The antibody Fv covers an exposed strand edge, a neighbouring pair of helices and the surrounding loops on a type II toxin-antitoxin mRNA interferase toxin (RelE/StbE family) from the Patescibacteria group.

Target: MEIILSHDASKQYKRLPISDKTKINKKLITLYQDPYGGKKLAGELEGIRSLRVWPYCILYAINKKTNMVEMHKIAHRQSVYK

Starting design: VH: QVQLVQSGAEVKKPGSSVKVSCKASGGIISRFIISWVRQAPGQGLEWMGWISPFADYTNYAQKFQGRVIITADESSNTAYMELNSLKSEDTAVYYCAKSYNPNENYVEILGPGAFDIWGQGTMVTVSS VL: DIVLTQTPLSLPVSLGDQASISCRSSQSLLHSNGVNYLHWYLQKPGQSPKLLIYKASNRFSGVPDRFSGSGSGTDFTLKISRVEAEDLGVYFCSQSVQYDRLTFGAGTKLELK

In silico complex, binder last:
Amino acid sequence: MEIILSHDASKQYKRLPISDKTKINKKLITLYQDPYGGKKLAGELEGIRSLRVWPYCILYAINKKTNMVEMHKIAHRQSVYK
Amino acid sequence: QVQLVQSGAEVKKPGSSVKVSCKASGGIISRFIISWVRQAPGQGLEWMGWISPFADYTNYAQKFQGRVIITADESSNTAYMELNSLKSEDTAVYYCAKSYNPNENYVEILGPGAFDIWGQGTMVTVSS
Amino acid sequence: DIVLTQTPLSLPVSLGDQASISCRSSQSLLHSNGVNYLHWYLQKPGQSPKLLIYKASNRFSGVPDRFSGSGSGTDFTLKISRVEAEDLGVYFCSQSVQYDRLTFGAGTKLELK
Repeated sequence: MEIILSHDASKQYKRLPISDKTKINKKLITLYQDPYGGKKLAGELEGIRSLRVWPYCILYAINKKTNMVEMHKIAHRQSVYK
Repeated sequence: QVQLVQSGAEVKKPGSSVKVSCKASGGIISRFIISWVRQAPGQGLEWMGWISPFADYTNYAQKFQGRVIITADESSNTAYMELNSLKSEDTAVYYCAKSYNPNENYVEILGPGAFDIWGQGTMVTVSS
Repeated sequence: DIVLTQTPLSLPVSLGDQASISCRSSQSLLHSNGVNYLHWYLQKPGQSPKLLIYKASNRFSGVPDRFSGSGSGTDFTLKISRVEAEDLGVYFCSQSVQYDRLTFGAGTKLELK
């Protein structure tokens, strides 16, 4: 499943150190293979999934119309839900 | 509308290298996944690799690993494919192609899909 | 690598005929998301390939509705309900189920009898 980034997620990705980008890219390959692998969120975040790449979390959704993974947020896990 | 315009035909000697350019217009190349595909005369299509310029991340077909270098330059809005140690069997038309993304507001980072926009092709002839 | 076997390799037709082209895969193209990552292209003489069908059955924008794709797993079909002169050329199937090992079928030449 193809992976695309929102404007906000693209800005957050660009600011990361190269070593963290490398870890994230490897984890994104696992989402390509199995997009349902992330933790399903509830409440106000219904329809959003979380994937941990320490010390970050990736918030993403699966768009059923386009069959693509949409990354919405990449942030430190202490602040990702603000 | 996105267009991909490639550099002109080249004639090369065995053992040399070629670098083909692919300039995007009507779009920003760092937002795309770009693949390179070749077609020998009268033959089928062969995938060589892709680049995500946004992630600075490449994948090469095993057959070309160690001989091919795929790059992109955001300032010129151009992708490149360099093929080294040329042999006569490398004689082909070389295409760049963009992966389809129906959600144009998003940046592509991983997973080449179907190829919706193709360059016009660059003939590379390798002969002694 | 995943091998895509197209049949027939050459398909002679008269204008107005129905045409059917098969693509068979050595491995399943069905992704865990329930989508088949099989695509169809037409390459007219002297031109670059053009996308017709993506993800087995979705017509690309501007593709006439006489083109349809079907199939799942390892067996896929492209159909043209009424062949027109502009449909002549070589048809390729392609798979992208594996992000790092994309492959193409050998092609099917649609030509006038």

All structures and shifts in binding are computed, and none has been checked by experiment. Binder residues are marked VH or VL, target residues are unmarked, and numbering is sequential along each chain.

## Step 1

What follows from VH F54->D, VH I109->Y, VH G111->A and VL N33->L?

The combination is predicted to be damaging. VH D54 forms a salt bridge with K14 but gives up the ring's contacts with S10 and Y13. VH Y109 keeps its backbone hydrogen bond to I3 yet stops packing against I3 and L28. Lost nonpolar contact may outweigh the new charge pairing.

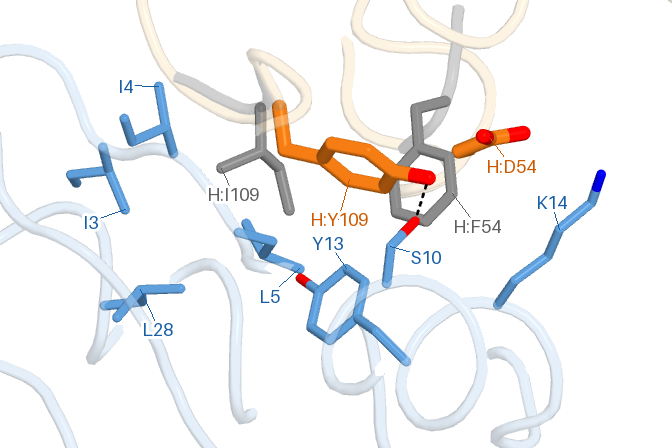
VH I109->Y and VH F54->D near I3, Y13, K14 and L28, with old side chains gray, new ones orange and target residues blue. Each close-up shows one of several predicted models, with close polar atoms joined by dashes; the text counts only contacts that most of the models share.

## Step 2

How do VH Y106->R, VH G111->N, VL V35->L and VL Y99->L fare?

This variant is less likely to bind, by the model. VH Y106 lies across strand residues I4, L5 and E70 and the adjoining S6, whereas arginine reaches only I4. Both VL leucines retain the old contacts, so suspicion falls on the VH mutations.

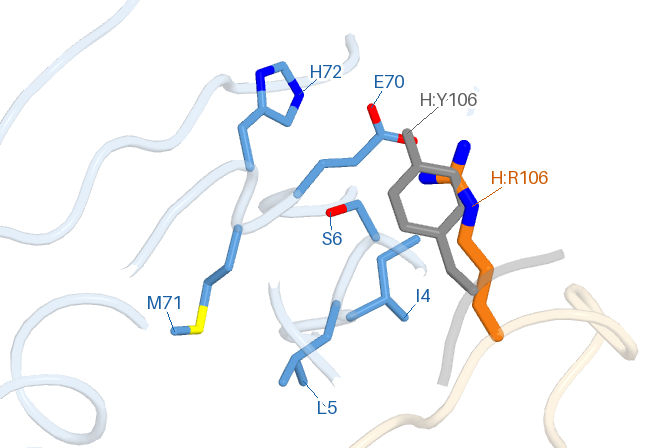
VH Y106->R beside I4, L5, S6 and E70.

## Step 3

What does VL Y99->W do alone?

It is predicted to be severely damaging. The CDR-L3 tyrosine rests against helix residues I29 and Y32. Tryptophan cannot be placed reliably, so a poor fit for the larger ring is only a guess.

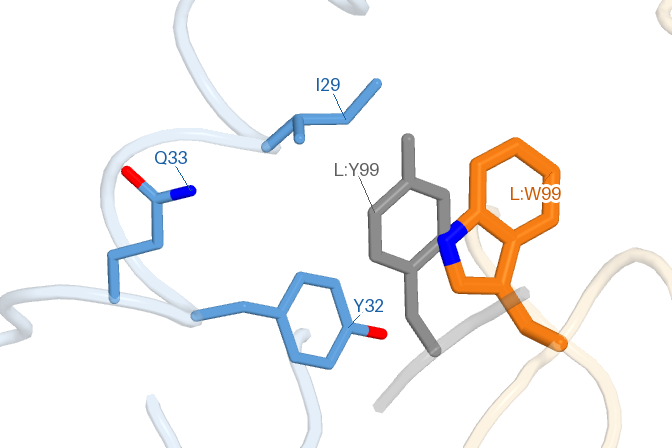
VL Y99->W beside I29, Y32 and Q33.

## Step 4

What about VH Y57->L, VH E108->K, VH I109->F and VL V35->T?

Together they are predicted to be advantageous, and all are carried forward. VH K108 replaces a negative charge and forms a salt bridge with E2. VH F109 sets a larger hydrophobe against the same I3, L5, Y13 and L28, while VL T35 hydrogen-bonds to N67, which valine merely touched. Each could help, but none is tested alone.

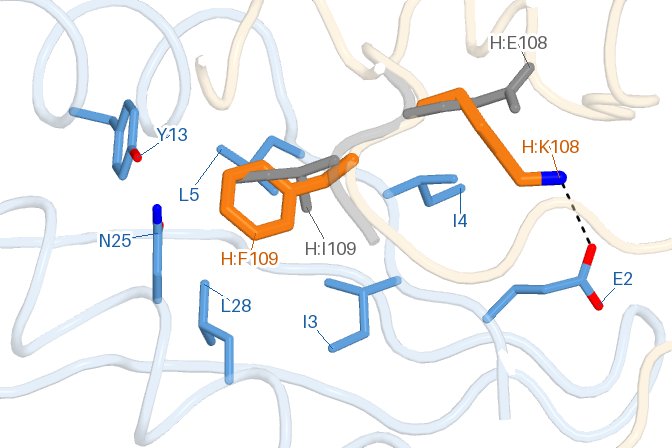
VH I109->F and VH E108->K among E2, I3, L5, Y13 and L28.

## Step 5

What happens with VH N103->G, VH G113->L, VL S32->R and VL Q98->L?

By the model, this is less likely to bind than the best design so far. VL R32 trades a hydrogen bond to the Q33 backbone for a salt bridge with D34. VH L113 moves against E2, and the bridge from VH K108 to E2 disappears, perhaps through crowding.

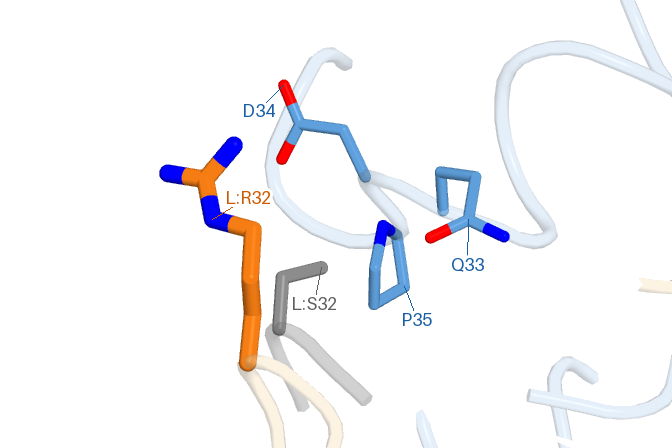
VL S32->R near Q33, D34 and P35.

## Step 6

What is the effect of VL N33->D?

It is predicted to be advantageous and is kept. The CDR-L1 aspartate retains contact with M1, hydrogen-bonds to its backbone and reaches P35. Nearby, VL Y37 and VL K55 gain hydrogen bonds to N67, although VL H31 and VL K55 lose bonds to the target backbone. A negative charge may suit the target's amino terminus.

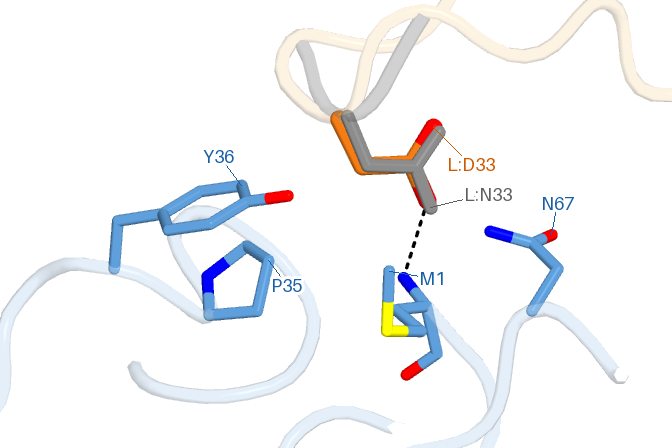
VL N33->D near M1, P35 and N67.

## Step 7

How do VH F109->L, VH L110->M and VL D33->N compare?

The result is far less likely to bind, by the model. VH L109 no longer reaches L28, although VH M110 now does, and both keep their backbone bonds to I3. VL N33 undoes the previous gain, which probably explains part of the drop.

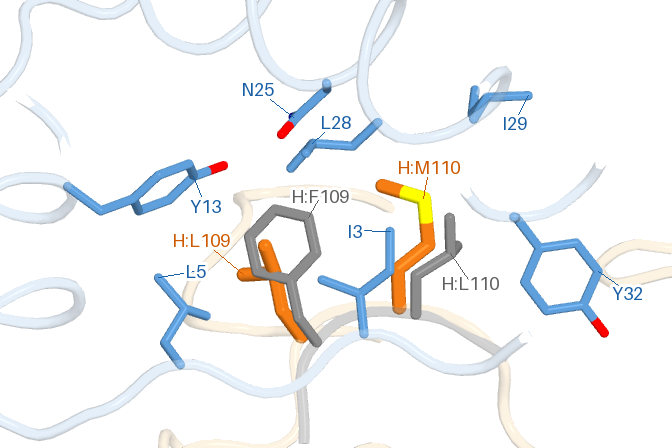
VH F109->L and VH L110->M among I3, L5, L28 and I29.

## Step 8

What comes of VH L57->Y, VL D33->Y and VL S96->D?

They are predicted to be damaging as a set. VH Y57 shifts contact from N25 to I29, and VL Y33 keeps the bond to M1 but lacks the charge. Hydrogen bonds from VL positions 31, 32 and 96 to Y32 and Q33 vanish, plausibly loosening the hold on that helix end.

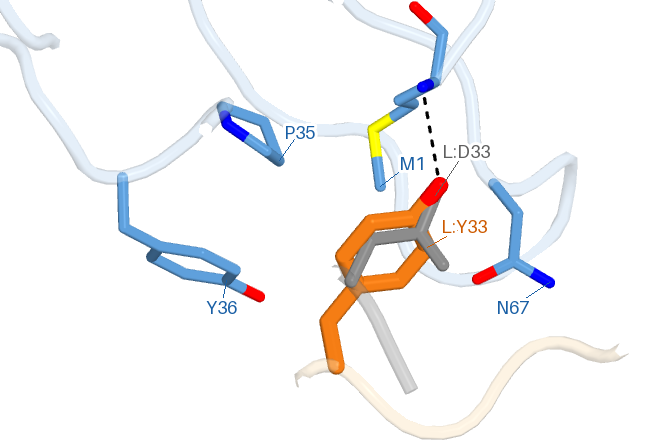
VL D33->Y near M1, P35 and Y36.

## Step 9

Where do VH A55->T, VH K108->I, VH G113->K and VL S96->Y lead?

This group is predicted to be strongly damaging. VH I108 cannot pair with the charge of E2, and VH F109 slips off Y13. New packing of VH T55 against Y13 and VL Y96 against Y32 apparently fails to compensate.

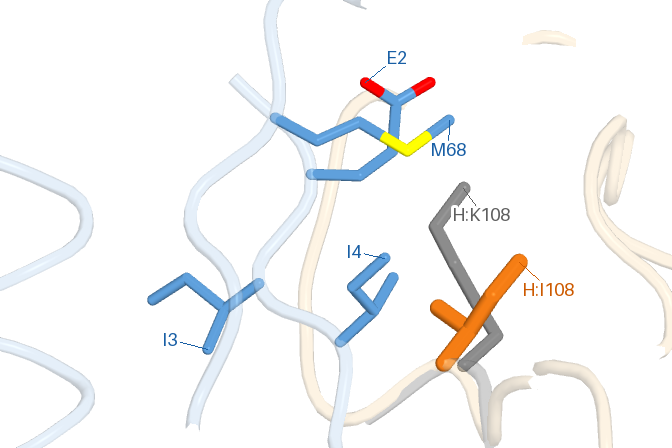
VH K108->I beside E2, I3 and I4.

## Step 10

What if the mutations are VH Y100->R, VH Y106->V and VH P112->Y?

The design becomes much less likely to bind, by the model. VH V106 keeps I4 but loses L5, S6 and E70. The other mutated positions only graze the target before and after, making the missing ring the likeliest cause.

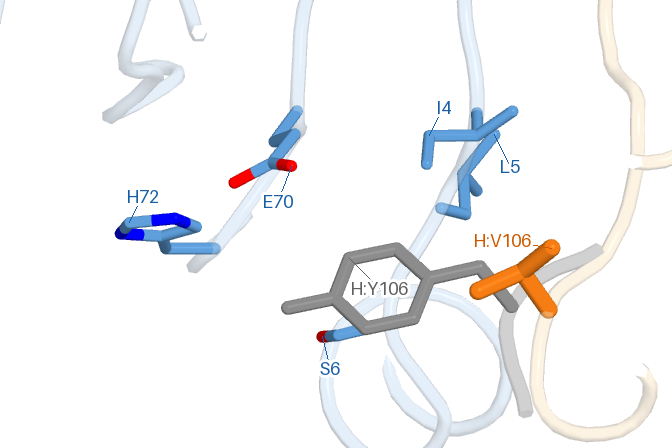
VH Y106->V beside I4, L5, S6 and E70.

## Step 11

How do VH N103->H, VH Y106->H and VH G111->I turn out?

The trio is predicted to be damaging. VH H103 gains packing against I4, while the smaller ring of VH H106 loses E70. VH I111 presses against E2, I3 and Y32, and neighbouring VH L110 loses its backbone bond to I3, suggesting that bulk disturbs the strand pairing.

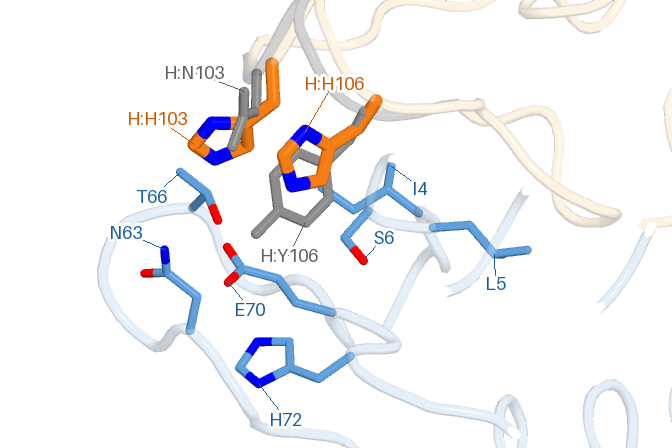
VH Y106->H and VH N103->H near I4, L5, S6 and E70.

## Step 12

What results from VH A55->I, VH Y106->L and VL Y99->P?

By the model, the variant is less likely to bind. VH I55 exchanges a backbone bond to N25 for contact with Y13. VH L106 loses L5 and E70, and VL P99 loses I29, so reduced coverage by both tyrosine replacements may be responsible.

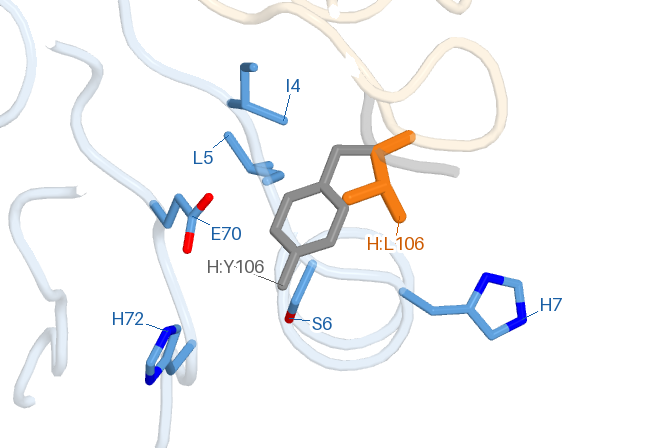
VH Y106->L beside I4, L5, S6 and E70.

## Step 13

What do VH F54->L, VH F115->L and VL L102->I bring?

This design is more likely to bind, by the model, and becomes the best so far. VH L54 covers L5, S10, Y13 and K14 as phenylalanine did, and the other mutated positions make no lasting target contact. Elsewhere, VH Y106 gains a hydrogen bond to H72 and VH L110 reaches L28, while VL D33 loses its bond to M1. The benefit may be indirect; the contacts do not identify its source.

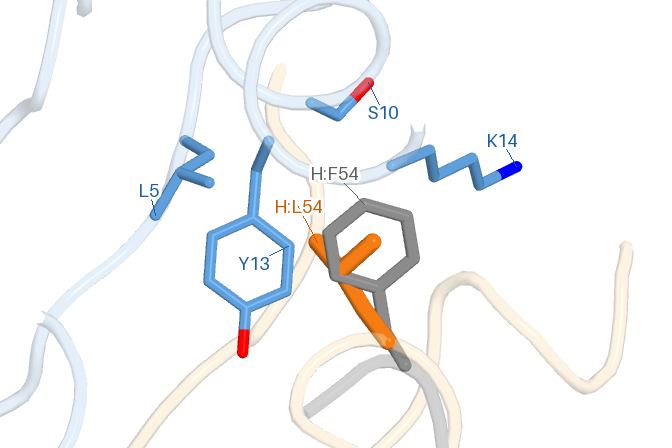
VH F54->L against L5, S10, Y13 and K14.

## Step 14

How does VH Y106->F fare?

It is predicted to be tolerated, with little change, and tyrosine stays. Phenylalanine loses the hydrogen bond to H72 but packs against the same residues, suggesting that the ring matters more than its hydroxyl.

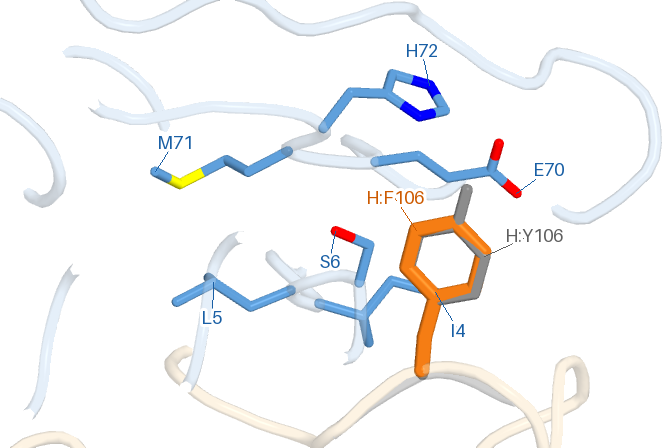
VH Y106->F beside I4, E70 and H72.

## Step 15

What happens with VH G111->S?

It is predicted to be damaging. Serine packs against Y32, which glycine only brushed, while VL D33 and VL K55 lose hydrogen bonds to N67. Alanine, asparagine and isoleucine here also appeared in unfavorable combinations, so the loop may need glycine's small size or backbone freedom.

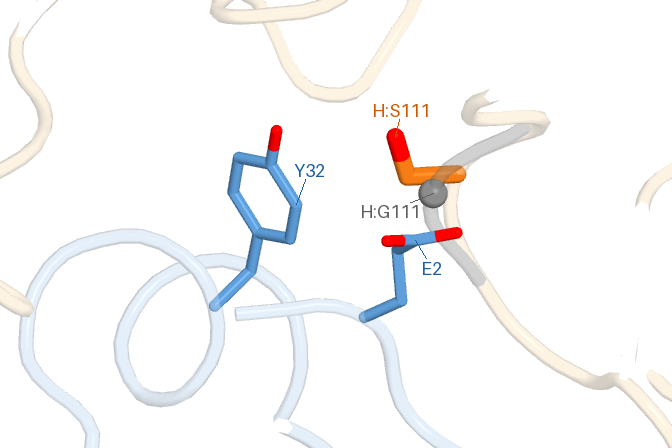
VH G111->S near E2 and Y32.

## What the target wants

The best design overall comes from step 13 and is far more likely to bind than the start, by the model. It carries VH F54->L, Y57->L, E108->K, I109->F and F115->L, with VL N33->D, V35->T and L102->I.

Final design: VH: QVQLVQSGAEVKKPGSSVKVSCKASGGIISRFIISWVRQAPGQGLEWMGWISPLADLTNYAQKFQGRVIITADESSNTAYMELNSLKSEDTAVYYCAKSYNPNENYVKFLGPGALDIWGQGTMVTVSS VL: DIVLTQTPLSLPVSLGDQASISCRSSQSLLHSDGTNYLHWYLQKPGQSPKLLIYKASNRFSGVPDRFSGSGSGTDFTLKISRVEAEDLGVYFCSQSVQYDRITFGAGTKLELK

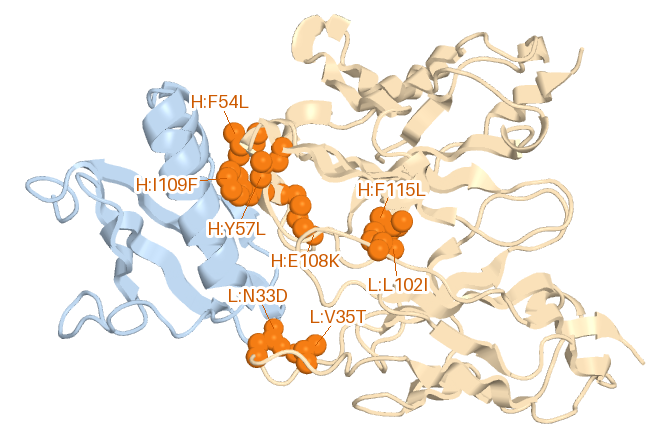
The final complex, with the target pale blue, the binder pale orange and side chains that differ from the start as orange spheres.

The predictions favor a CDR-H3 whose backbone pairs with I3 and L5 through VH V107, F109 and L110. Around this pairing, they favor tyrosine or phenylalanine at VH 106, a positive charge at VH 108 facing E2, large hydrophobes at VH 109 and 110, and glycine at VH 111. On the flanks, they favor a hydrophobe at VH 54, tyrosine at VL 99, aspartate at VL 33 beside M1, and polar VL partners for Y32, Q33 and N67.

Single mutations argue against tryptophan at VL 99 and serine at VH 111. Combined mutations argue, less certainly, against aspartate at VH 54, tyrosine or leucine at VH 109, losing the six-membered ring at VH 106, and breaking the salt bridge from VH K108 to E2.